# Mutational analysis of a minibinder against an erythromycin biosynthesis CIII-like protein

The target is an erythromycin biosynthesis protein CIII-like C-terminal domain-containing protein from Actinomycetes.

Target sequence: MNSLRSSYGLPPVEEFFDQVHSARKHLVLTSAEFDFPARMPAHVRYVGAVLDDPAWATTDTWSPPAGDGPLVLVALSSTFQDQASCLQRAIDALAELPVRGYVTTGPAIDPTALKAPDNVEVVAVAPHSQVLSHASAVITHAGHGTAVRALAAGVPVLALPHGRDQADNAIRISLRGAGTTLSRNASPAKIAAAVQRLLANPQYSAAAARLGEIIRRDAQAGDMIAELEEVGPRKPDSSILT

Starting binder sequence: ETRREFYLKILYKFFEENDIAFDPFLSEEEIEIIFEFMDVFYDFAEENGDEESIEKSLQEFLFYFLKEFKARQ

Co-folded model of the target and the binder:
């Protein structure tokens, strides 16, 4: 490592890490002075999306697939151009693991276009909140709604971001210890190793559960406010809600 | 040069140009996390035909990551 770095004129790895540590304090001060506050509090976005399922997802007909391995949900955005190949790599990764895979393709991809091994079920749509209540890990693009639902369920996340906002969500998840991130182009071997790491290390699910408790509490507080406004001194007035 | 060697150069350049100390808690494991995200943003730039702006994209990522790194505690 260091001899190769020296031949390219790079500092030794240990010296590099020492330099990184010494620069920490000044960056923090500059960031504060550059005013990088969230334009909205993070919990505002989480509360708005956390517990909403589509109307079709409110049925009680869903049950987990048969078997006794941990359940891993794969839920990627249906709008990205390379979704099918990313889904197939995730399926191939789960084939390598002692898990039950559950894959939602979205309405745009026919589940039969994907090749699923015996341990993986592929469907077009599913009630993600119900699936997540049984899941041990989720592979997702880290869209805000899916990420927040996963954390609310205490489910650690492997993020495969497809856009900048999703990558920003993935950074927040990784920094809080509730998941890991890979490029959406990651090999099945890398994806399998990352999922195995999430399943083998209870600190990920513990962090997800701790964040989930906060998210659920905030969502419950928001629901109580909505309920009180609905049953106020008179029938709720639309001008009050505007 | 490999992507990892490129990422090291970008990370080193970022610290030099900012002349700003940050939290010394960046472990080798945290550096690996940074490199996985650099793959994400590198691939975004490549796929969008923005290869000339790859270094800029990685610098913007580093700025955002280290801001969020401080915010976690």
């Amino acid at each position: 490592m260091n001899s190769l770095r020296s031949s390219y004129g790079l500092p030794p790895v240990e010296e590099f890490f020492d330099q990184v540590h010494s620069a920490r304090k000044h960056l923090v001060l500059t960031s504060a002075e550059f005013d990088f506050p969230a334009r909205m509090p993070a919990h505002v976005r989480y509360v708005g999306a956390v517990l909403d399922d589509p109307a079709w997802a409110t049925t009680d007909t869903w049950s987990p697939p048969a078997g006794d391995g941990p359940l891993v949900l794969v839920a990627l955005s249906s709008t990205f151009q390379d979704q099918a190949s990313c889904l197939q790599r995730a399926i191939d990764a789960l084939a390598e693991l002692p898990v039950r895979g559950y894959v939602t393709t979205g309405p745009a991809i026919d589940p039969t276009a994907l090749k699923a091994p015996d341990n993986v079920e592929v469907v077009a749509v599913a009630p993600h909140s119900q699936v997540l209540s049984h899941a041990s890990a989720v592979i997702t693009h880290a869209g805000h709604g899916t990420a927040v639902r996963a954390l609310a369920a205490g489910v650690p996340v492997l993020a495969l971001p497809h856009g900048r906002d999703q990558a920003d969500n993935a950074i927040r998840i990784s920094l809080r210890g509730a998941g890991t991130t890979l490029s959406r182009n990651a090999s099945p071997a890398k994806i399998a190793a990352a999922v195995q790491r999430l399943l083998a290390n209870p600190q990920y699910s513990a962090a997800a559960a701790r964040l989930g408790e906060i998210i659920r509490r905030d969502a419950q507080a928001g629901d109580m406010i909505a309920e009180l406004e609905e049953v106020g001194p008179r029938k709720p007035d639309s001008s009050i809600l505007t | 040069e490999t992507r990892r060697e490129f990422y090291l150069k970008i990370l080193y350049k970022f610290f030099e140009e900012n002349d700003i100390a940050f939290d010394p808690f960046l472990s080798e494991e945290e550096i690996e996390i940074i490199f996985e995200f650099m793959d994400v943003f590198y691939d975004f730039a490549e796929e969008n035909g923005d290869e000339e702006s790859i270094e800029k994209s990685l610098q913007e990522f580093l700025f955002y990551f280290l801001k969020e790194f401080k915010a976690r505690q």

All structures and binding outcomes below are computed by a model, and none is measured.

1. The first variant combines Ile31Val and Val40Gln in the binder's second helix. Ile31 has no steady target contact, while Val40 rests against the target's Pro161 and Ser183. The pair is predicted to weaken affinity greatly, and the starting design remains the parent sequence. No reliable binding pose emerges. A longer, polar glutamine may fit poorly beside the proline, although the two mutations cannot be separated.

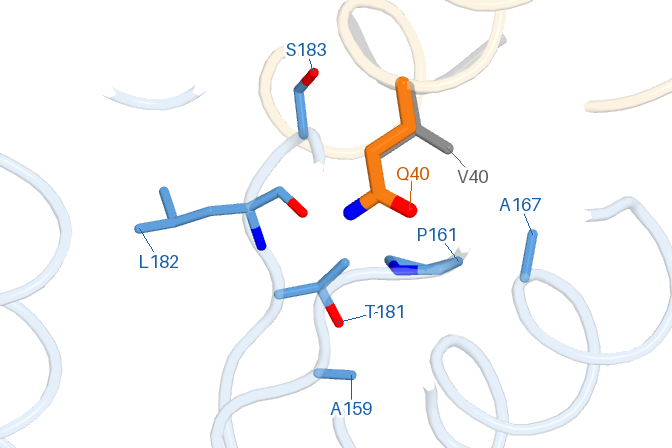
Val40Gln near target Pro161 and Ser183, with the old side chain in gray, the new one in orange and target residues in blue. These views use one predicted model apiece and draw its polar contacts as dashes; the discussion ignores those that don't recur across predictions.

2. Phe37Ile replaces a second-helix ring that lies against target Ala170, Ile171, Ser174 and Thr181. The model places this variant far below the parent sequence and finds no convincing pose. Isoleucine is also hydrophobic, so the loss suggests that this site, between a target helix and strand, needs the size and flat shape of the ring.

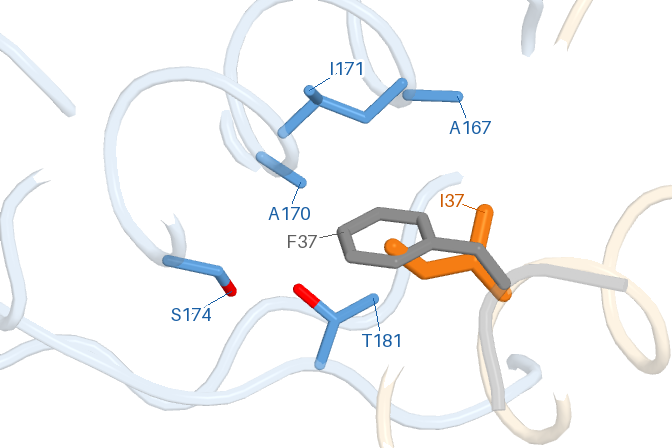
Phe37Ile with target Ala170, Ile171, Ser174 and Thr181.

3. Tyr64Phe removes the hydroxyl from a third-helix residue that contacts target Asp168 and Ile171 and hydrogen-bonds to Arg172. Predicted affinity improves, and the variant becomes the parent sequence. In a shifted pose, Phe64 keeps the packing but loses the hydrogen bond. That bond is evidently dispensable, and the less polar ring may settle more easily against Ile171.

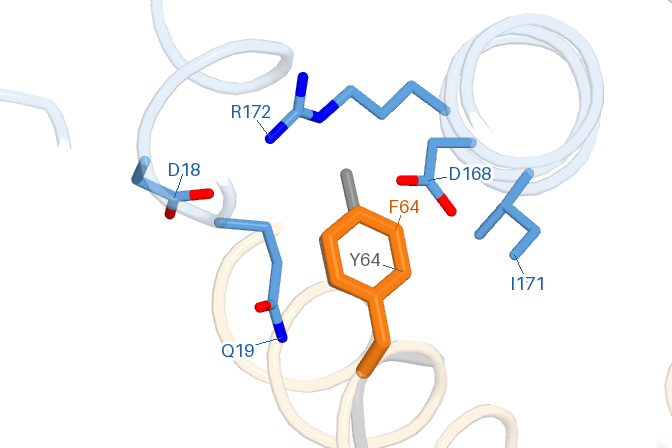
Tyr64Phe with target Asp168, Ile171 and Arg172.

4. Phe65Met and Arg72Tyr alter the third helix, where Phe65 packs against target Leu175 and Arg72 only grazes it. Together they are predicted to weaken affinity and are not retained. The pose shifts, with Met65 meeting Ile171 and Tyr72 packing and hydrogen-bonding with Arg176. Binder Pro24 and Leu26 reach target Ser22 and Arg24, but binder Phe69 leaves Leu175. Poorer coverage of that leucine may outweigh the added contacts.

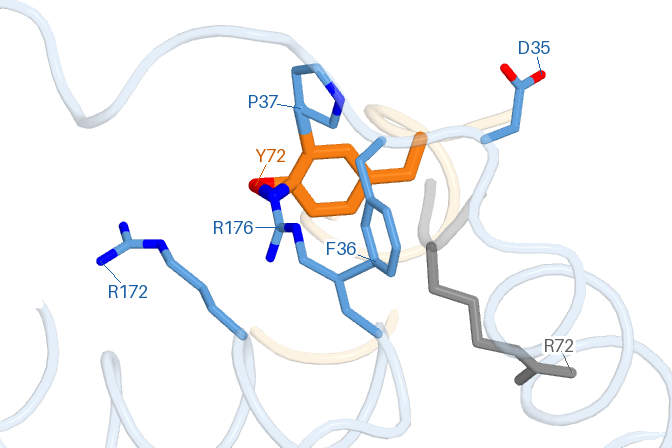
Arg72Tyr near target Arg172 and Arg176.

5. Val40Ile enlarges the residue against target Pro161 and Ser183, while Asp43His replaces one that hydrogen-bonds to Ser183 and Asn185. The variant ranks below the parent sequence in the prediction. As the pose shifts, Ile40 adds a contact with Leu182, but His43 holds no steady partner. The lost hydrogen bonds to this target loop are a plausible cause, though the extra bulk at position 40 could contribute.

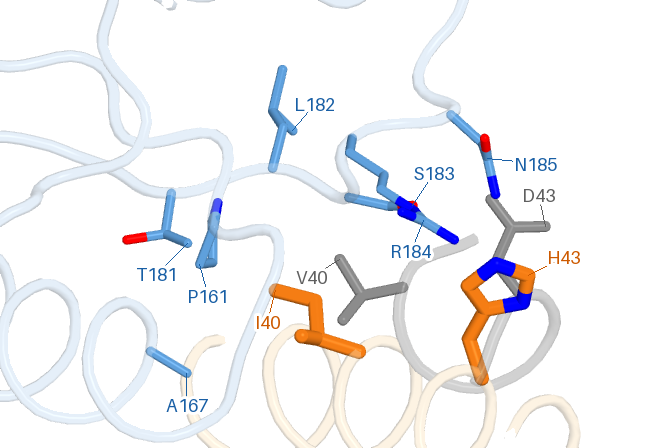
Val40Ile and Asp43His with target Pro161, Leu182, Ser183 and Asn185.

6. Glu47Ile substitutes a second-helix residue that forms a salt bridge with target Arg184. Computed affinity is reduced, so the parent sequence stands. The pose shifts and Ile47 only brushes the arginine. An uncharged side chain cannot replace the ion pair, which probably helps secure this end of the helix.

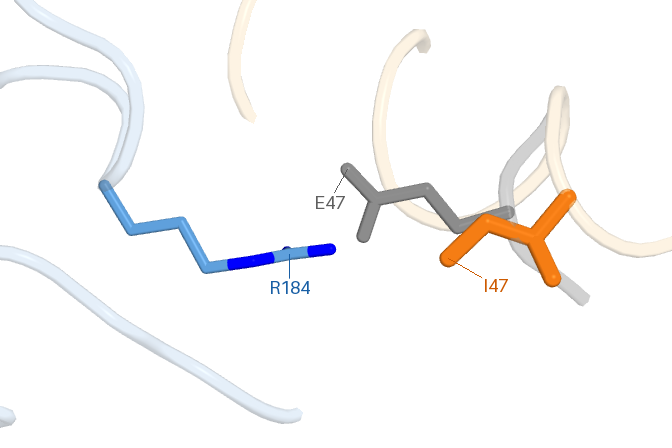
Glu47Ile beside target Arg184.

7. Phe65Ile changes the ring that rests on target Leu175. The mutation is predicted to weaken affinity sharply and is discarded. Ile65 still contacts Leu175, but the pose shifts: binder Glu68 loses its packing against Arg172, and binder Phe63 meets target Phe34. The aromatic ring may help position the third helix in a way that a smaller, branched side chain cannot.

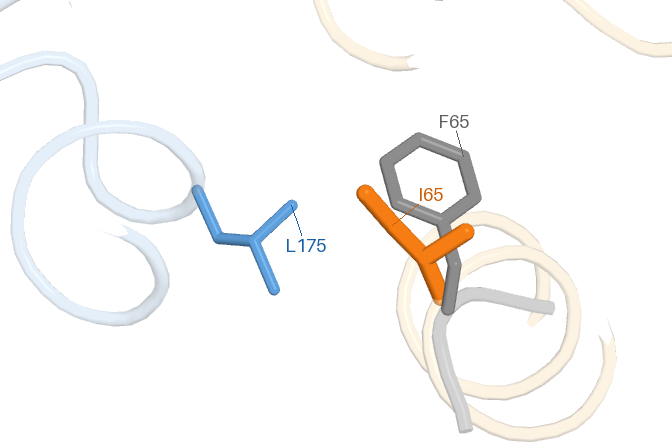
Phe65Ile beside target Leu175.

8. Arg72Ser shortens a residue near the binder's C-terminus that makes only glancing contact with target Leu175. The model places it about level with the parent sequence, which is kept. Ser72 lightly touches Leu175 and Arg176, suggesting that the arginine's length and charge contribute little.

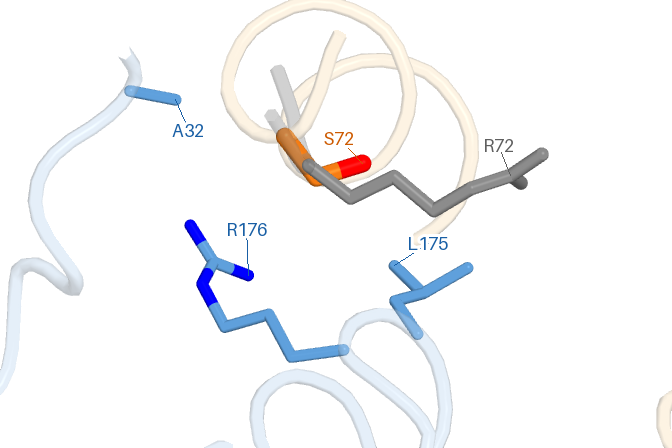
Arg72Ser with target Leu175 and Arg176.

9. Phe61Met exchanges a third-helix ring that packs against target Ile171. Predicted affinity is essentially unchanged, and the mutation is not adopted. In the shifted pose Met61 hardly reaches Ile171, while binder Val40 loses Ser183 and binder Phe41 loses Ile171. The contacts do not explain why these losses cost so little.

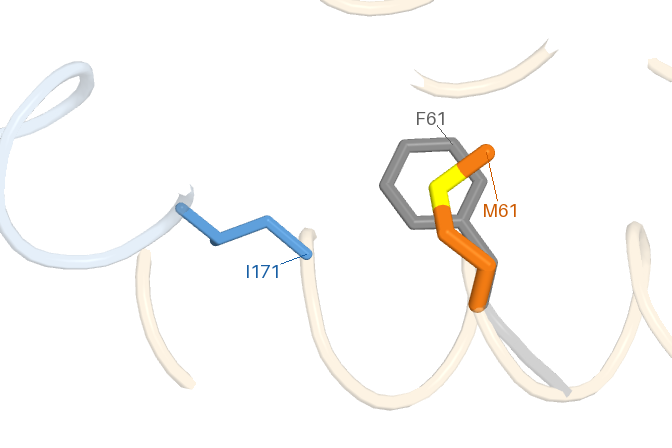
Phe61Met beside target Ile171.

10. Phe37Tyr adds a hydroxyl to the ring seated among target Ala170, Ile171, Ser174 and Thr181. This is predicted to weaken affinity severely, and no dependable pose is found. Taken with Phe37Ile, the result suggests a close-fitting site that needs the ring yet cannot accommodate a polar extension.

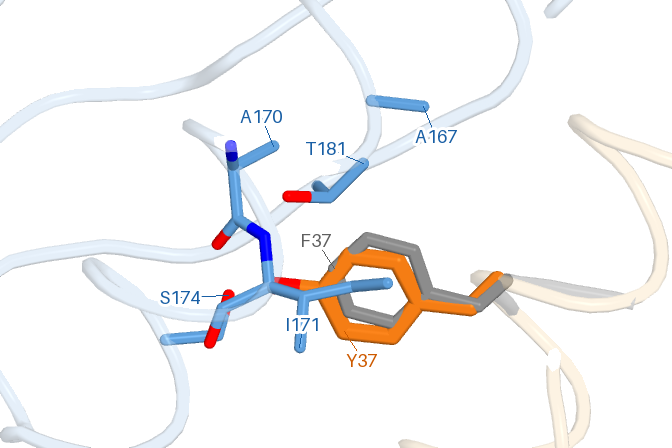
Phe37Tyr with target Ala170, Ile171, Ser174 and Thr181.

11. Val40Met and Phe64Asn affect both contacting helices, where Val40 meets target Pro161 and Ser183, and Phe64 meets Asp168 and Ile171. The prediction puts the variant far below the parent sequence, with no credible pose. Methionine may crowd the target loop and asparagine offers little hydrophobic surface, but neither effect is isolated.

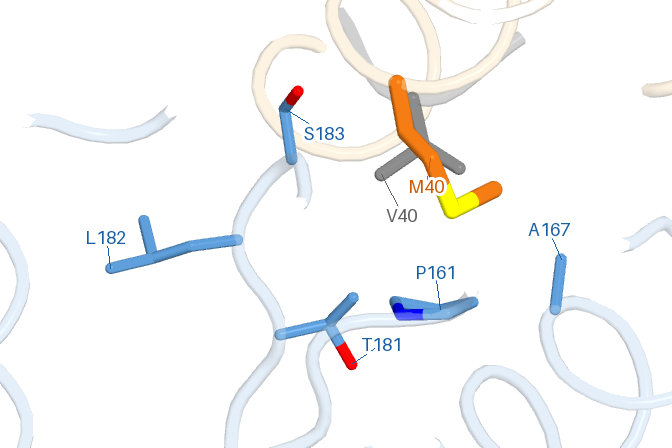
Val40Met near target Pro161 and Ser183.

12. Glu36Asn and Arg72Leu replace two charged residues. In the parent sequence, Glu36 only skims target Thr181, Leu182 and Arg197, and Arg72 skims Leu175. Predicted affinity improves, and both mutations pass into the new parent sequence. The pose shifts, with Asn36 packing against Leu182 and Leu72 against Leu175 and Arg176. Leucine suits the nonpolar surface of Leu175 and the arginine's aliphatic stem, but either mutation could account for the gain.

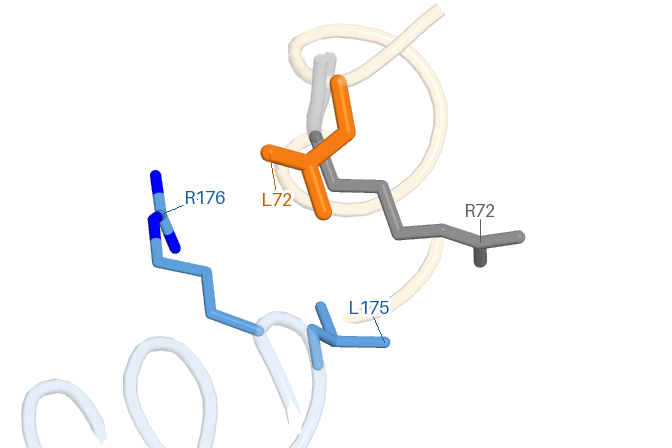
Arg72Leu with target Leu175 and Arg176.

13. Asn36Ser shortens the residue against target Leu182, and Phe37Trp enlarges the ring against Ala170, Ile171, Ser174 and Thr181. The pair is predicted to weaken affinity greatly and is set aside. The model cannot settle on a pose. Given the earlier results at position 37, an oversized tryptophan is the likelier cause, although serine is not tested alone.

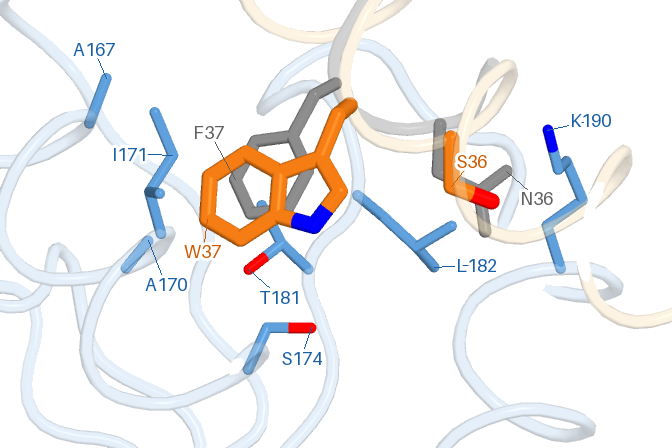
Asn36Ser and Phe37Trp with target Ile171, Ser174, Thr181 and Leu182.

14. Phe64Asp and Leu72Asp place acids where the binder packs against target Asp168 and Ile171, and against Leu175 and Arg176, respectively. The model ranks the variant far below the parent sequence. Neither aspartate makes a steady contact, and in the shifted pose binder Glu68 moves its packing from Arg172 to Leu175. Removing two hydrophobic contacts at once probably loosens the third helix.

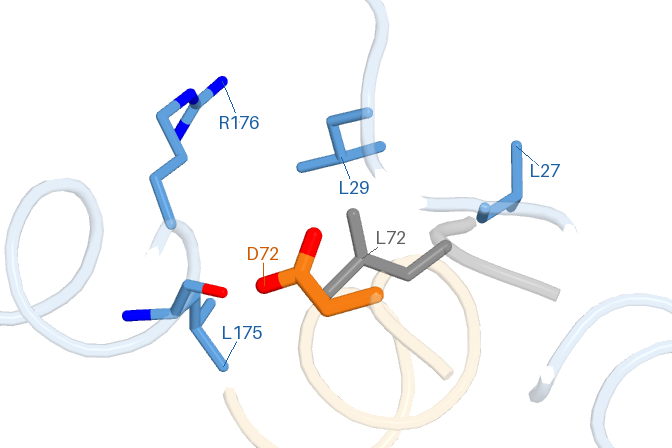
Leu72Asp with target Leu175 and Arg176.

15. Asn36Asp introduces a negative charge at the residue lying against target Leu182. Computed affinity stays about the same, so Asn36 is retained. Asp36 keeps that contact and forms a salt bridge with Lys190, while the shifted pose pairs binder Glu29 with target Arg197. These peripheral ion pairs may only repay the cost of displacing water from the charges.

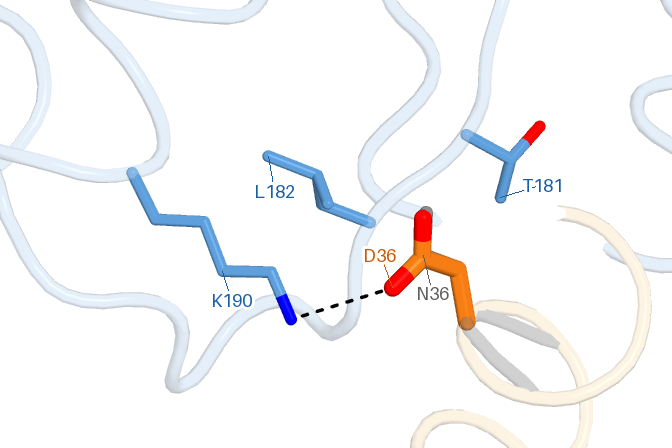
Asn36Asp with target Leu182 and Lys190.

16. Lys67Arg and Glu68Asp both preserve charge in the third helix. Lys67 has no steady target contact, whereas Glu68 packs against target Arg172 and forms a salt bridge with it. The pair is predicted to weaken affinity and is dropped. The pose shifts: Arg67 hydrogen-bonds to target His21, Asp68 lies against Leu175, binder Phe63 gains target Phe16, and binder Phe64 loses Asp168. Aspartate may be too short to maintain the bridge, though Arg67 could also draw the helix aside.

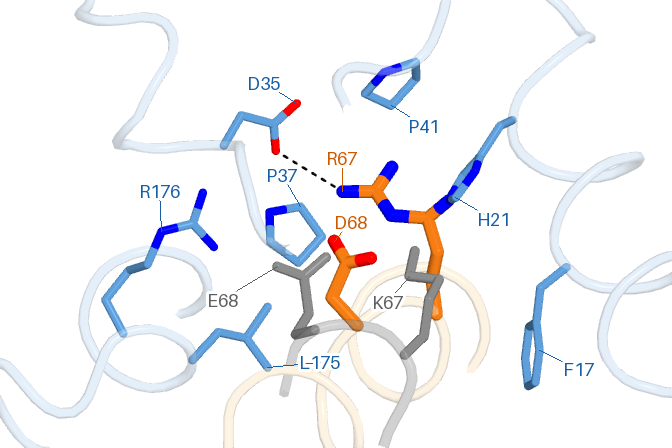
Lys67Arg and Glu68Asp with target His21 and Leu175.

17. Phe44Val reduces a ring that covers target Pro161, His162 and Gly163, while Glu60Trp replaces the salt-bridge partner of target Arg164. The prediction places the variant far below the parent sequence. The binder adopts a different pose, with Val44 scarcely reaching His162 and Gly163, and Trp60 resting on target Phe36. Losing either the loop packing or the ion pair could explain the decline.

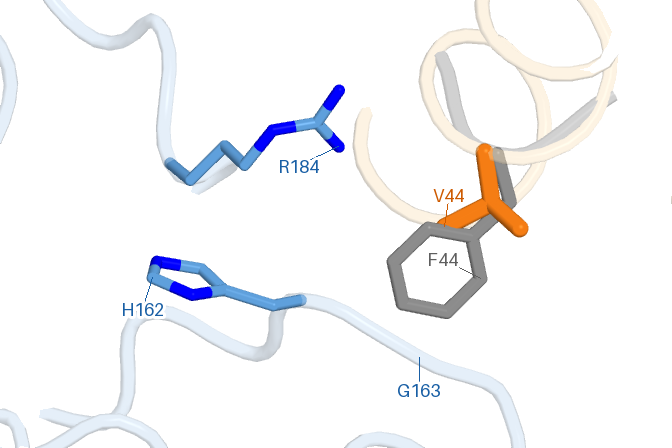
Phe44Val with target His162, Gly163 and Arg184.

18. Phe64Asp is paired with Phe69Met. Phe64 packs against target Asp168 and Ile171, and Phe69 only grazes Leu175. Predicted affinity is roughly unchanged, and the parent sequence is kept. The pose is different, with Met69 packing on Leu175 and Asp64 lacking a steady partner. Methionine or the new pose may compensate for the missing ring, so Asp64 alone cannot be blamed for the fall in variant 14.

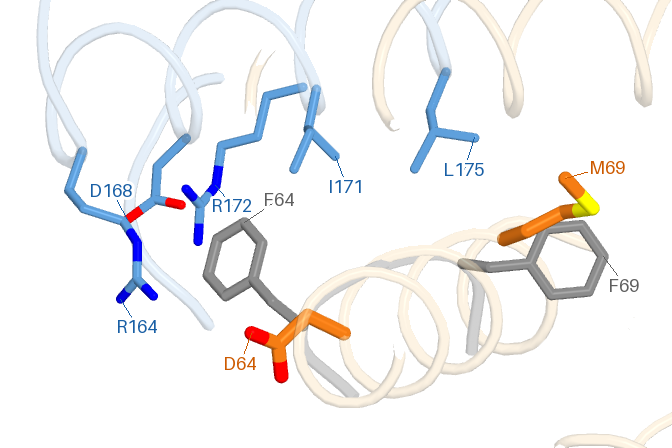
Phe64Asp and Phe69Met with target Asp168, Ile171 and Leu175.

The best design overall is variant 12, which carries Glu36Asn, Tyr64Phe and Arg72Leu. It ranks far above the starting design in predicted binding, and its interface is modelled with confidence.

Final binder sequence: ETRREFYLKILYKFFEENDIAFDPFLSEEEIEIIFNFMDVFYDFAEENGDEESIEKSLQEFLFFFLKEFKALQ

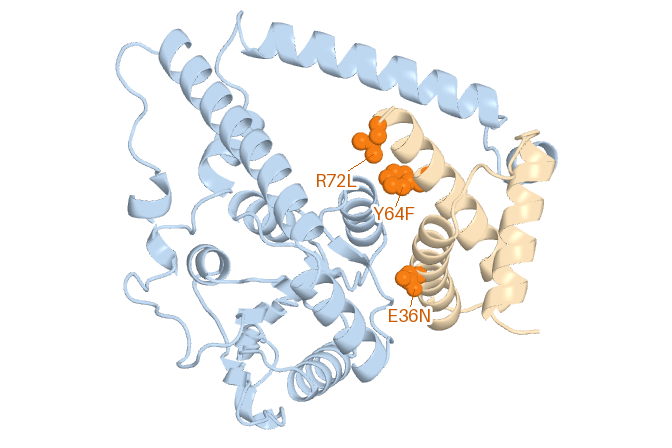
The final complex, with the target in pale blue, the binder in pale orange and the side chains that differ from the start as orange spheres.

The predictions favor a hydrophobic face across the target's Ile171 and Leu175. Binder position 37 calls for phenylalanine, since every variant with isoleucine, tyrosine or tryptophan there loses a reliable pose. Phenylalanine is also preferred at 65, and over tyrosine at 64, although one variant tolerates losing that ring. Binder Phe41, never mutated, adds packing against the same target helix. Binder Val40 and Phe44 cover the loop around target Pro161 and appear worth keeping, though they are changed only alongside other residues.

Around this face, the predictions favor acidic side chains that reach their partners. Binder Glu47 pairs with target Arg184, Glu60 with Arg164 and Glu68 with Arg172, while Asp43 hydrogen-bonds to Ser183 and Asn185. Of these, only Glu47 is tested alone. Binder Asp39 also pairs with target Lys190 in the final model. There is more latitude at position 36 (asparagine or aspartate), at 61 (phenylalanine or methionine) and at 72, where serine matches arginine and leucine belongs to the best design. The changes to avoid are reshaping Phe37 or Phe65, removing or shortening the paired acids, and introducing acids at both 64 and 72. New peripheral contacts do not by themselves improve predicted binding.